Mutational analysis of a nanobody designed against UPF0303 protein N865_04600

The starting design was a 125-residue nanobody (VHH), modelled with all three CDR loops against a largely helical surface of UPF0303 protein N865_04600 from Actinomycetota. Every structure and binding outcome described here was computed, and none was measured. Residues are numbered sequentially along each chain, without an antibody numbering scheme.

Target (possibly one domain of the protein): MSGRDVLDELVAQEERLVFDRFDEDTAWELGVALREAARSAGLPIAISIRRNRQRLFHAALPGSSADNEGWLARKSAVVDRYGQSSLRVGEQFRVDGKSFEADSRLDPAVFAAHGGAFPILLRGTGCIGTVAVSGLPQREDHRLVVETLEAFLAARA

Starting nanobody: QVQLVESGGGSVQAGGSLRLSCAASGYLSSIAAFGWFRQAPGKEREGVAALIRFLGETYYADSVKGRFTVSLDNAKNTVYLQMNSLKPEDTALYYCAARKNVKGDPLDPEKYDYWGQGTQVTVSA

The two are predicted to dock like this:
Amino acid sequence: MSGRDVLDELVAQEERLVFDRFDEDTAWELGVALREAARSAGLPIAISIRRNRQRLFHAALPGSSADNEGWLARKSAVVDRYGQSSLRVGEQFRVDGKSFEADSRLDPAVFAAHGGAFPILLRGTGCIGTVAVSGLPQREDHRLVVETLEAFLAARA
Amino acid sequence: QVQLVESGGGSVQAGGSLRLSCAASGYLSSIAAFGWFRQAPGKEREGVAALIRFLGETYYADSVKGRFTVSLDNAKNTVYLQMNSLKPEDTALYYCAARKNVKGDPLDPEKYDYWGQGTQVTVSA
């Protein structure tokens, strides 16, 4: 799969994984869905859901650590900045022949363009927050979030 | 809620190769792992290979290590079992299975929640 093909798929995810409303109860339910999927598969992850940088949900599963908290924060910061998934931002730099670390002019202690954080997109508004996981290889962190969002939104339609 | 459909079985001479496919559909977000199992006539169903989703960890029965490879194509929701260097002892009905959690032995058939109907593999001497 070419870098352009990957990027096209990441763009398509953000066009379809959109909420009609999102409140504190939505964040709880989404967070529980992520935690249950991770627990069932034995995944050593931490989970964060934030709206306007306010924490609405956090959970840590066995095998995660404080290092994962740093990754959650840095990946979420990318979503807050770009309104795009942290994997998409990183992939766009790579497709352009650049690296986020060298070419973004953003502090790597604050920002990491690695997969695992996805924008909470509200129809008619845009990005209002982030849903993020940390603890797997970056593409798998991303895939867990996206699969959970797809099932979550389908069940609520 | 989950349907599994195997294909790719058939007859092959010893030393040959086959690739089994298992198309998964339905509520896949509930699935934590996939497994391949086999049952020869007069024998109990036994675990062959398993794959844990997301971490990508794989497990193999000792009798097939180095010869069989399990993999998952996320785009097609299809689990594969690549079987190389086949032996007459590999002759069996092969089943694809899926489980909702990874608690316990990855190759224990009692831990699996969804099953396909099986595909026959016959290896002649």

In CDR2, Phe54 packed against target Leu43, Arg143 and Leu144, and Leu55 against target Leu43, Pro44 and Leu136. Neighbouring Arg53 formed a salt bridge with target Glu147 while lying near the like-charged Arg143, to which framework Asn74 was hydrogen bonded. Ala32 of CDR1 and Val102 of CDR3 rested on target Ala41. Val102 also made a main-chain hydrogen bond with target Ser40, a residue contacted by Asn101 as well. Each mutant was compared with the reference, the best design up to that point. All mutations were in the nanobody.

The mutant combining p.Ser29Phe and p.Ala32Thr in CDR1 with p.Phe54Trp in CDR2 ranked worse than the starting design. Ser29 had only grazed target Glu147 and Ala151, whereas Ala32 and Phe54 were already packed. The mutant could not be placed reliably on the target. Every mutation added bulk, so crowding was plausible, but none could be singled out.

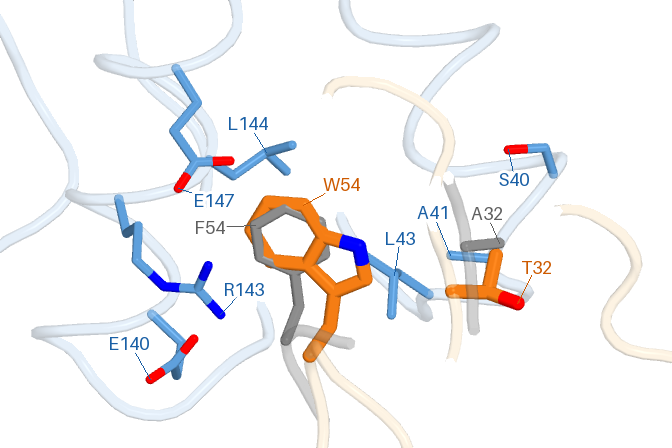
Mutations p.Phe54Trp and p.Ala32Thr near target Ala41, Leu43, Arg143 and Leu144, with old side chains in gray, new ones in orange and target residues in blue. Only one of the repeated predictions is pictured each time, with dashes for its possible hydrogen bonds; the description keeps to bonds found in a majority of the models.

On its own, p.Phe54Gly was predicted to diminish binding. Glycine removed the ring that had lain against target Leu43, Arg143 and Leu144, and no dependable binding position emerged. The ring probably anchored CDR2 by covering these leucines and the aliphatic part of the arginine.

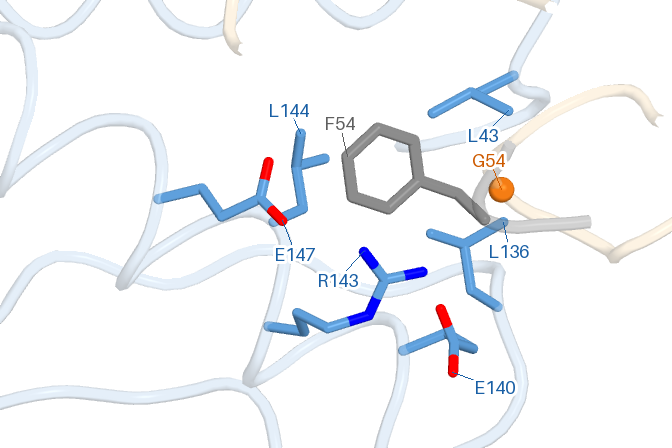
Mutation p.Phe54Gly, laid onto the reference pose, near target Leu43, Leu136, Arg143 and Leu144.

Mutation p.Ser29Ile was predicted to boost binding greatly. Where serine had scarcely reached the target, isoleucine packed against Ala37, Glu147, Thr148 and Ala151, and nanobody Tyr27 also came to rest on Ala151. The branched hydrocarbon appeared to fill an underused space among these helical residues. This mutant became the reference.

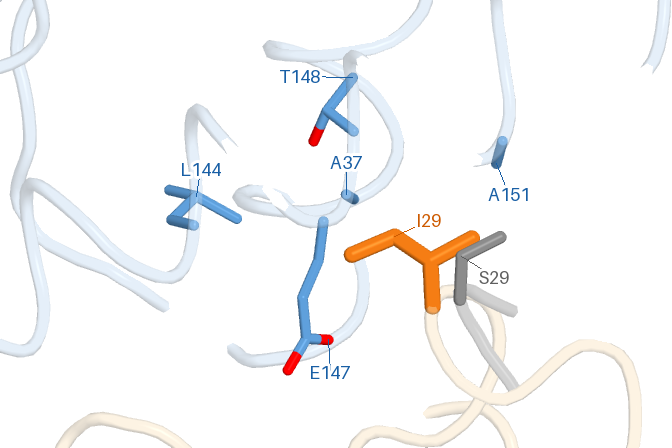
Mutation p.Ser29Ile among target Ala37, Leu144, Glu147, Thr148 and Ala151.

Together, p.Leu28Phe, p.Arg53Lys and p.Val102Thr, one in each CDR, gave a far poorer predicted binder. Position 28 had no lasting target contact before or after. Lys53 kept the salt bridge to target Glu147, and Thr102 kept the bond to Ser40 and the packing on Ala41. The contacts did not explain the loss.

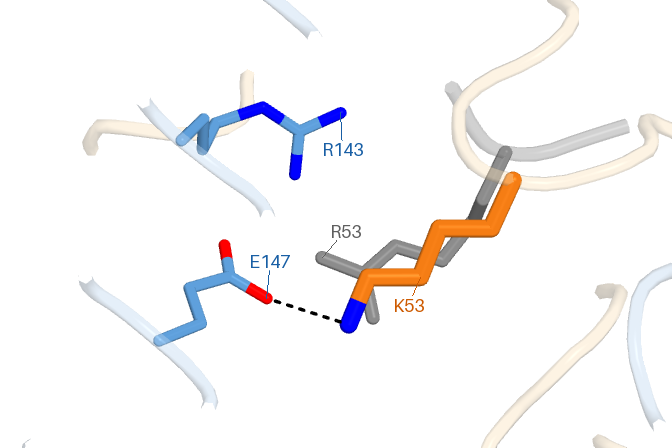
Mutation p.Arg53Lys beside target Arg143 and Glu147.

Combining p.Ser30Leu in CDR1 with p.Arg53Lys and p.Val102Thr was predicted to be tolerated, with the ranking about level. Position 30 stayed out of steady contact, and Thr102 again behaved like the similarly shaped valine. Lys53 retained the salt bridge and also packed on target Arg143, while nanobody Asn74 gained a hydrogen bond to target Glu140. The contrast with the preceding mutant cast suspicion on Phe28, although compensation by Leu30 was possible. The reference was unchanged.

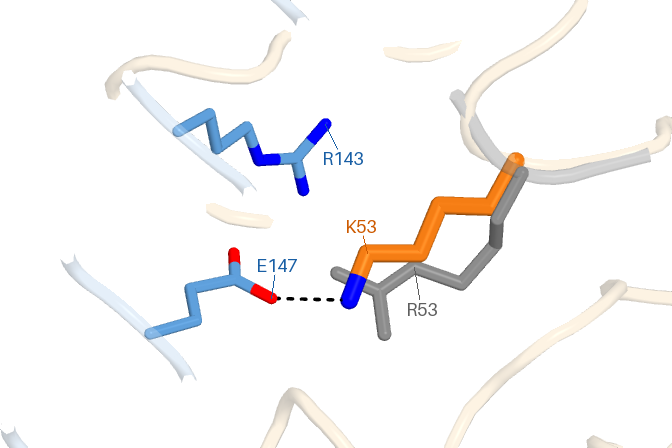
Mutation p.Arg53Lys with target Arg143 and Glu147.

The mutant carrying p.Phe54Ile, p.Leu55Thr and p.Asn101Asp ranked far worse. Phe54 and Leu55 had covered the hydrophobic patch around target Leu43, Leu136 and Leu144, and Asn101 had lain against Ser40. No credible complex was obtained. Shrinking both CDR2 side chains may have uncovered the patch, but the new charge at 101 could also have contributed.

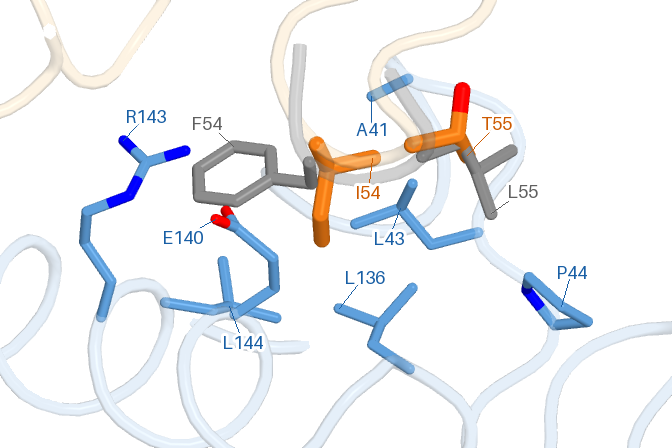
Mutations p.Phe54Ile and p.Leu55Thr, laid onto the reference pose, near target Leu43, Pro44, Leu136 and Leu144.

The combination of p.Tyr27Thr, p.Arg53Lys and p.Pro106Ser was predicted to be advantageous. Lys53 kept the salt bridge to target Glu147, still near the positive charge of Arg143, and added packing and a backbone hydrogen bond with that arginine. Nanobody Asn74 again reached target Glu140. Meanwhile, Thr27 only brushed target Ala151, nanobody Asn101 lost its packing on Ser40, and position 106 in CDR3 remained without steady contact. A closer fit around Arg143 may have helped, but earlier Lys53 mutants had not improved, and the credit could not be assigned. All three mutations entered the reference.

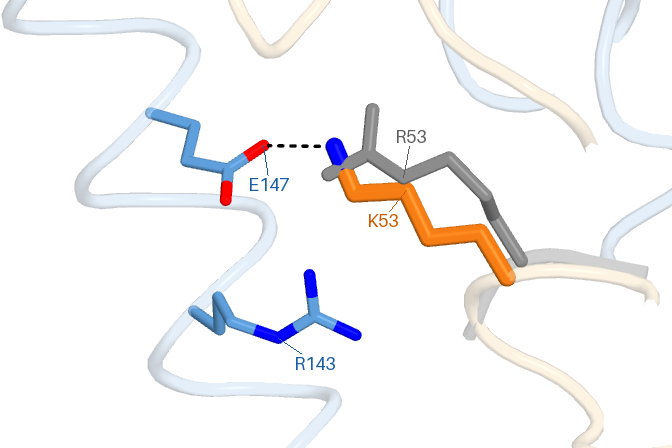
Mutation p.Arg53Lys next to target Arg143 and Glu147.

With p.Glu57Lys in CDR2, predicted binding was essentially unchanged. Neither side chain engaged the target consistently, which probably explained why a charge reversal mattered so little. It was not retained.

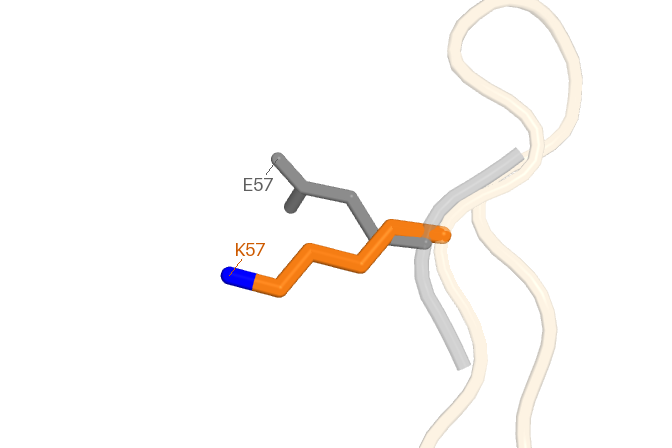
Mutation p.Glu57Lys, with no target residue close enough to be drawn.

Mutation p.Leu28Ile produced a poorer predicted binder. Both isomers made only glancing contact with target Glu147, so the interface offered no explanation. Branching nearer the backbone may have altered the CDR1 loop that presented Ile29.

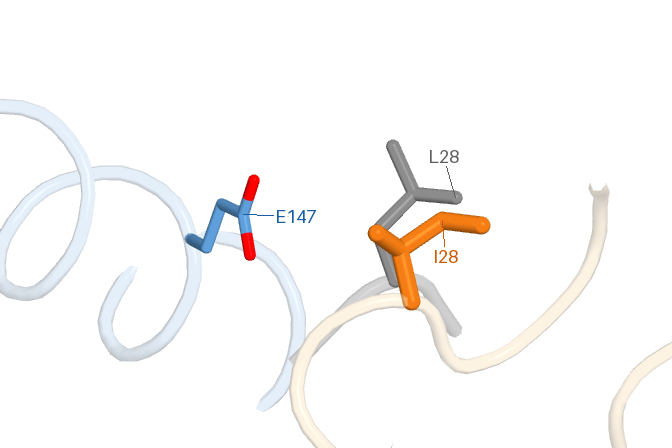
Mutation p.Leu28Ile near target Glu147.

At the same position, p.Leu28Phe alone was predicted to be severely damaging. The ring, like leucine, hardly met target Glu147, again suggesting an indirect effect on loop shape. This mutation could therefore have accounted for the loss in the earlier triple mutant that contained it.

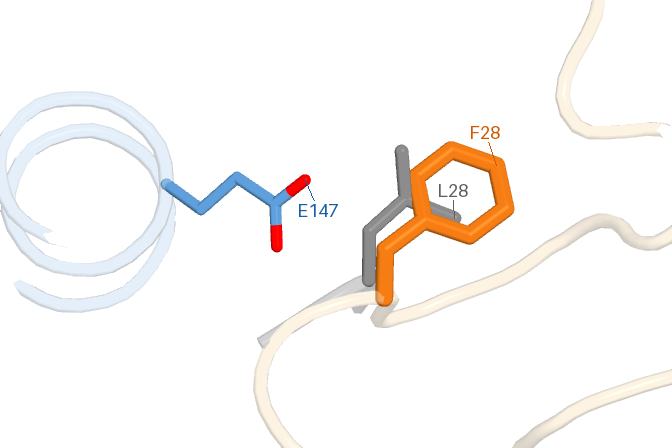
Mutation p.Leu28Phe near target Glu147.

Predicted binding fell sharply with p.Val102Pro. The main-chain hydrogen bond to target Ser40 gave way to a faint contact, and both this position and nanobody Ala32 lost their packing on target Ala41. Proline lacks an amide hydrogen and restricts the backbone, which probably prevented the pairing that valine and threonine had both supported.

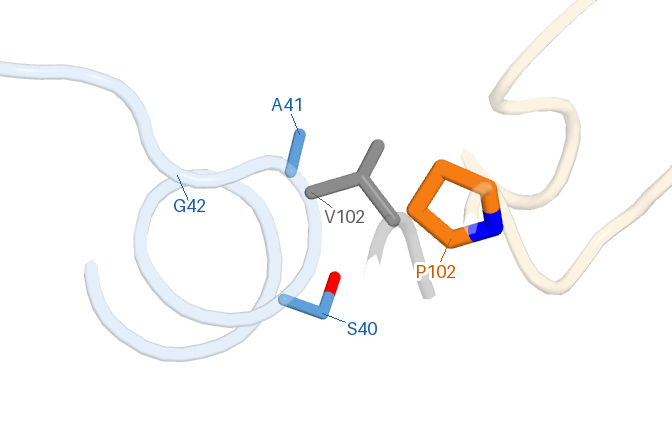
Mutation p.Val102Pro beside target Ser40, Ala41 and Gly42.

The CDR2 mutant p.Ile52Asn ranked better. Isoleucine had made little contact with target Ala41, whereas asparagine formed a hydrogen bond to its backbone. Ala41 lies at the end of a helix, where carbonyl groups often lack partners, so an amide side chain plausibly suited the spot. This mutant became the reference.

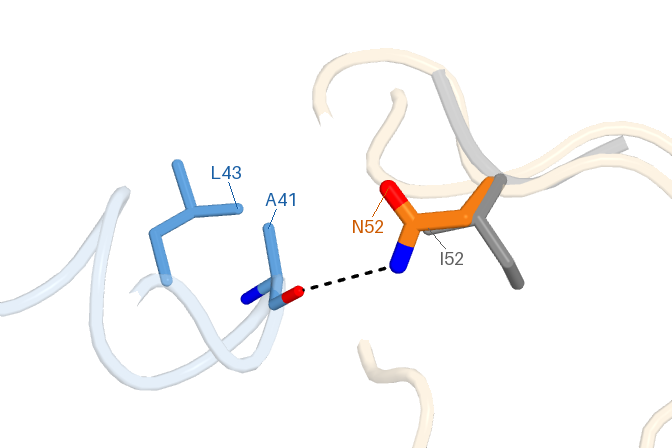
Mutation p.Ile52Asn near target Ala41 and Leu43.

Introducing p.Leu28Asn, p.Ala32Tyr and p.Lys100Tyr was predicted to diminish binding greatly. Ala32 had sat against target Ala41, while Leu28 and the CDR3 residue Lys100 had only skimmed Glu147 and Ser40, respectively. The mutant had no well-defined placement. Tyrosine may have been too large for position 32, but position 28 was already sensitive, and the effects could not be separated.

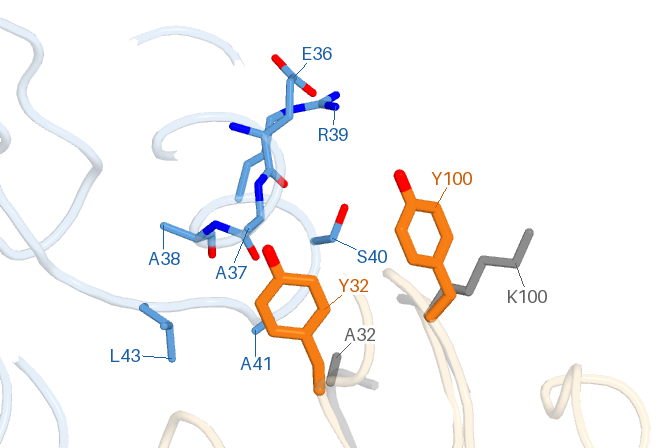
Mutations p.Ala32Tyr and p.Lys100Tyr, laid onto the reference pose, near target Ala37, Ser40 and Ala41.

A mutant with p.Phe54Tyr, p.Lys100Val and p.Asn101Asp was a much poorer predicted binder. Tyr54 still packed on target Leu43, Arg143 and Leu144 and gained a hydrogen bond to Glu147, but lost the contact Phe54 had in the reference with Leu136. Positions 100 and 101 remained marginal to target Ser40. The hydroxyl may have shifted the ring, or the more negative CDR3 may have been unfavorable. In either case, the added hydrogen bond did not offset the cost.

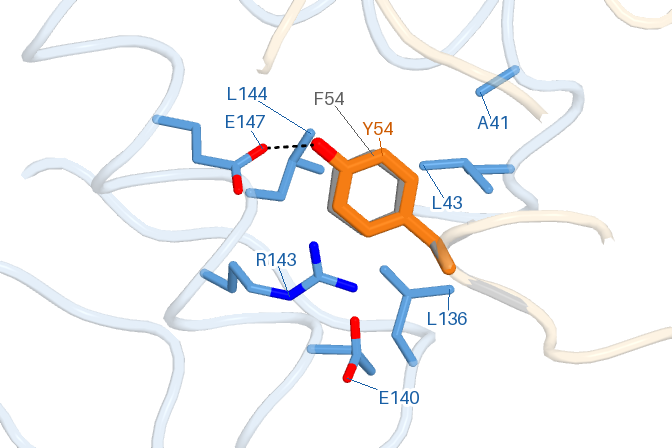
Mutation p.Phe54Tyr among target Leu43, Leu136, Arg143, Leu144 and Glu147.

Mutation p.Lys53Glu ranked far worse. Lysine had paired with target Glu147 and lain along Arg143, and with glutamate the complex could not be modelled with confidence. Although an acid might have been expected to suit Arg143, the result suggested that complementing Glu147 mattered more.

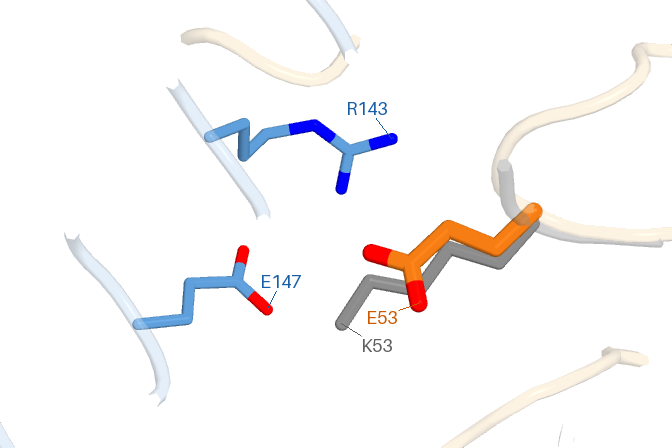
Mutation p.Lys53Glu, laid onto the reference pose, beside target Arg143 and Glu147.

Jointly, p.Ile29His, p.Asn52Thr and p.Phe54Tyr were predicted to be highly damaging. They replaced the isoleucine packed on target Ala37, Glu147 and Thr148, the amide bonded to Ala41, and the ring on the leucine patch. The mutant's position on the target was uncertain. More polar rings at 29 and 54 and a shorter side chain at 52 could each have contributed.

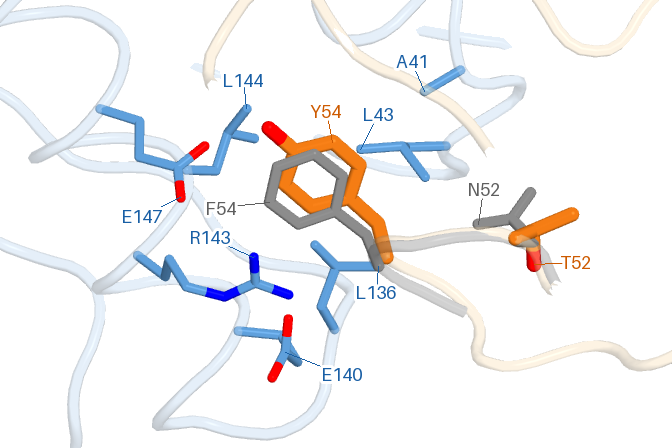
Mutations p.Phe54Tyr and p.Asn52Thr, laid onto the reference pose, near target Ala41, Leu43, Leu144 and Glu147.

The best design overall carried p.Tyr27Thr, p.Ser29Ile, p.Ile52Asn, p.Arg53Lys and p.Pro106Ser. It ranked far better than the starting design, and its interface was predicted with confidence.

Final nanobody: QVQLVESGGGSVQAGGSLRLSCAASGTLISIAAFGWFRQAPGKEREGVAALNKFLGETYYADSVKGRFTVSLDNAKNTVYLQMNSLKPEDTALYYCAARKNVKGDSLDPEKYDYWGQGTQVTVSA

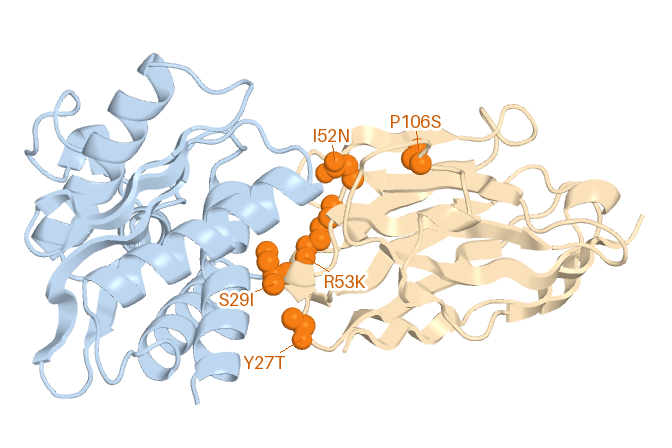
The final complex, with the target in pale blue, the nanobody in pale orange and side chains that differ from the start as orange spheres.

Overall, the predictions favored a branched hydrophobic residue, isoleucine, at nanobody position 29 against target Ala37, Glu147 and Thr148, and phenylalanine at 54, supported by Leu55, over the patch of target Leu43, Leu136 and Leu144. They favored a positive side chain at 53 for target Glu147, with Asn74 bonding to Glu140 and Arg143. Around target Ser40 and Ala41, the preferred arrangement was asparagine at 52, a small alanine at 32, and valine or possibly threonine at 102 to preserve the main-chain bond. The predictions argued against an acid at 53, glycine at 54, proline at 102 and replacing Leu28, despite its slight contact. Other substitutions at 54 and larger residues at 32 also looked best avoided, although these were tested only in combination.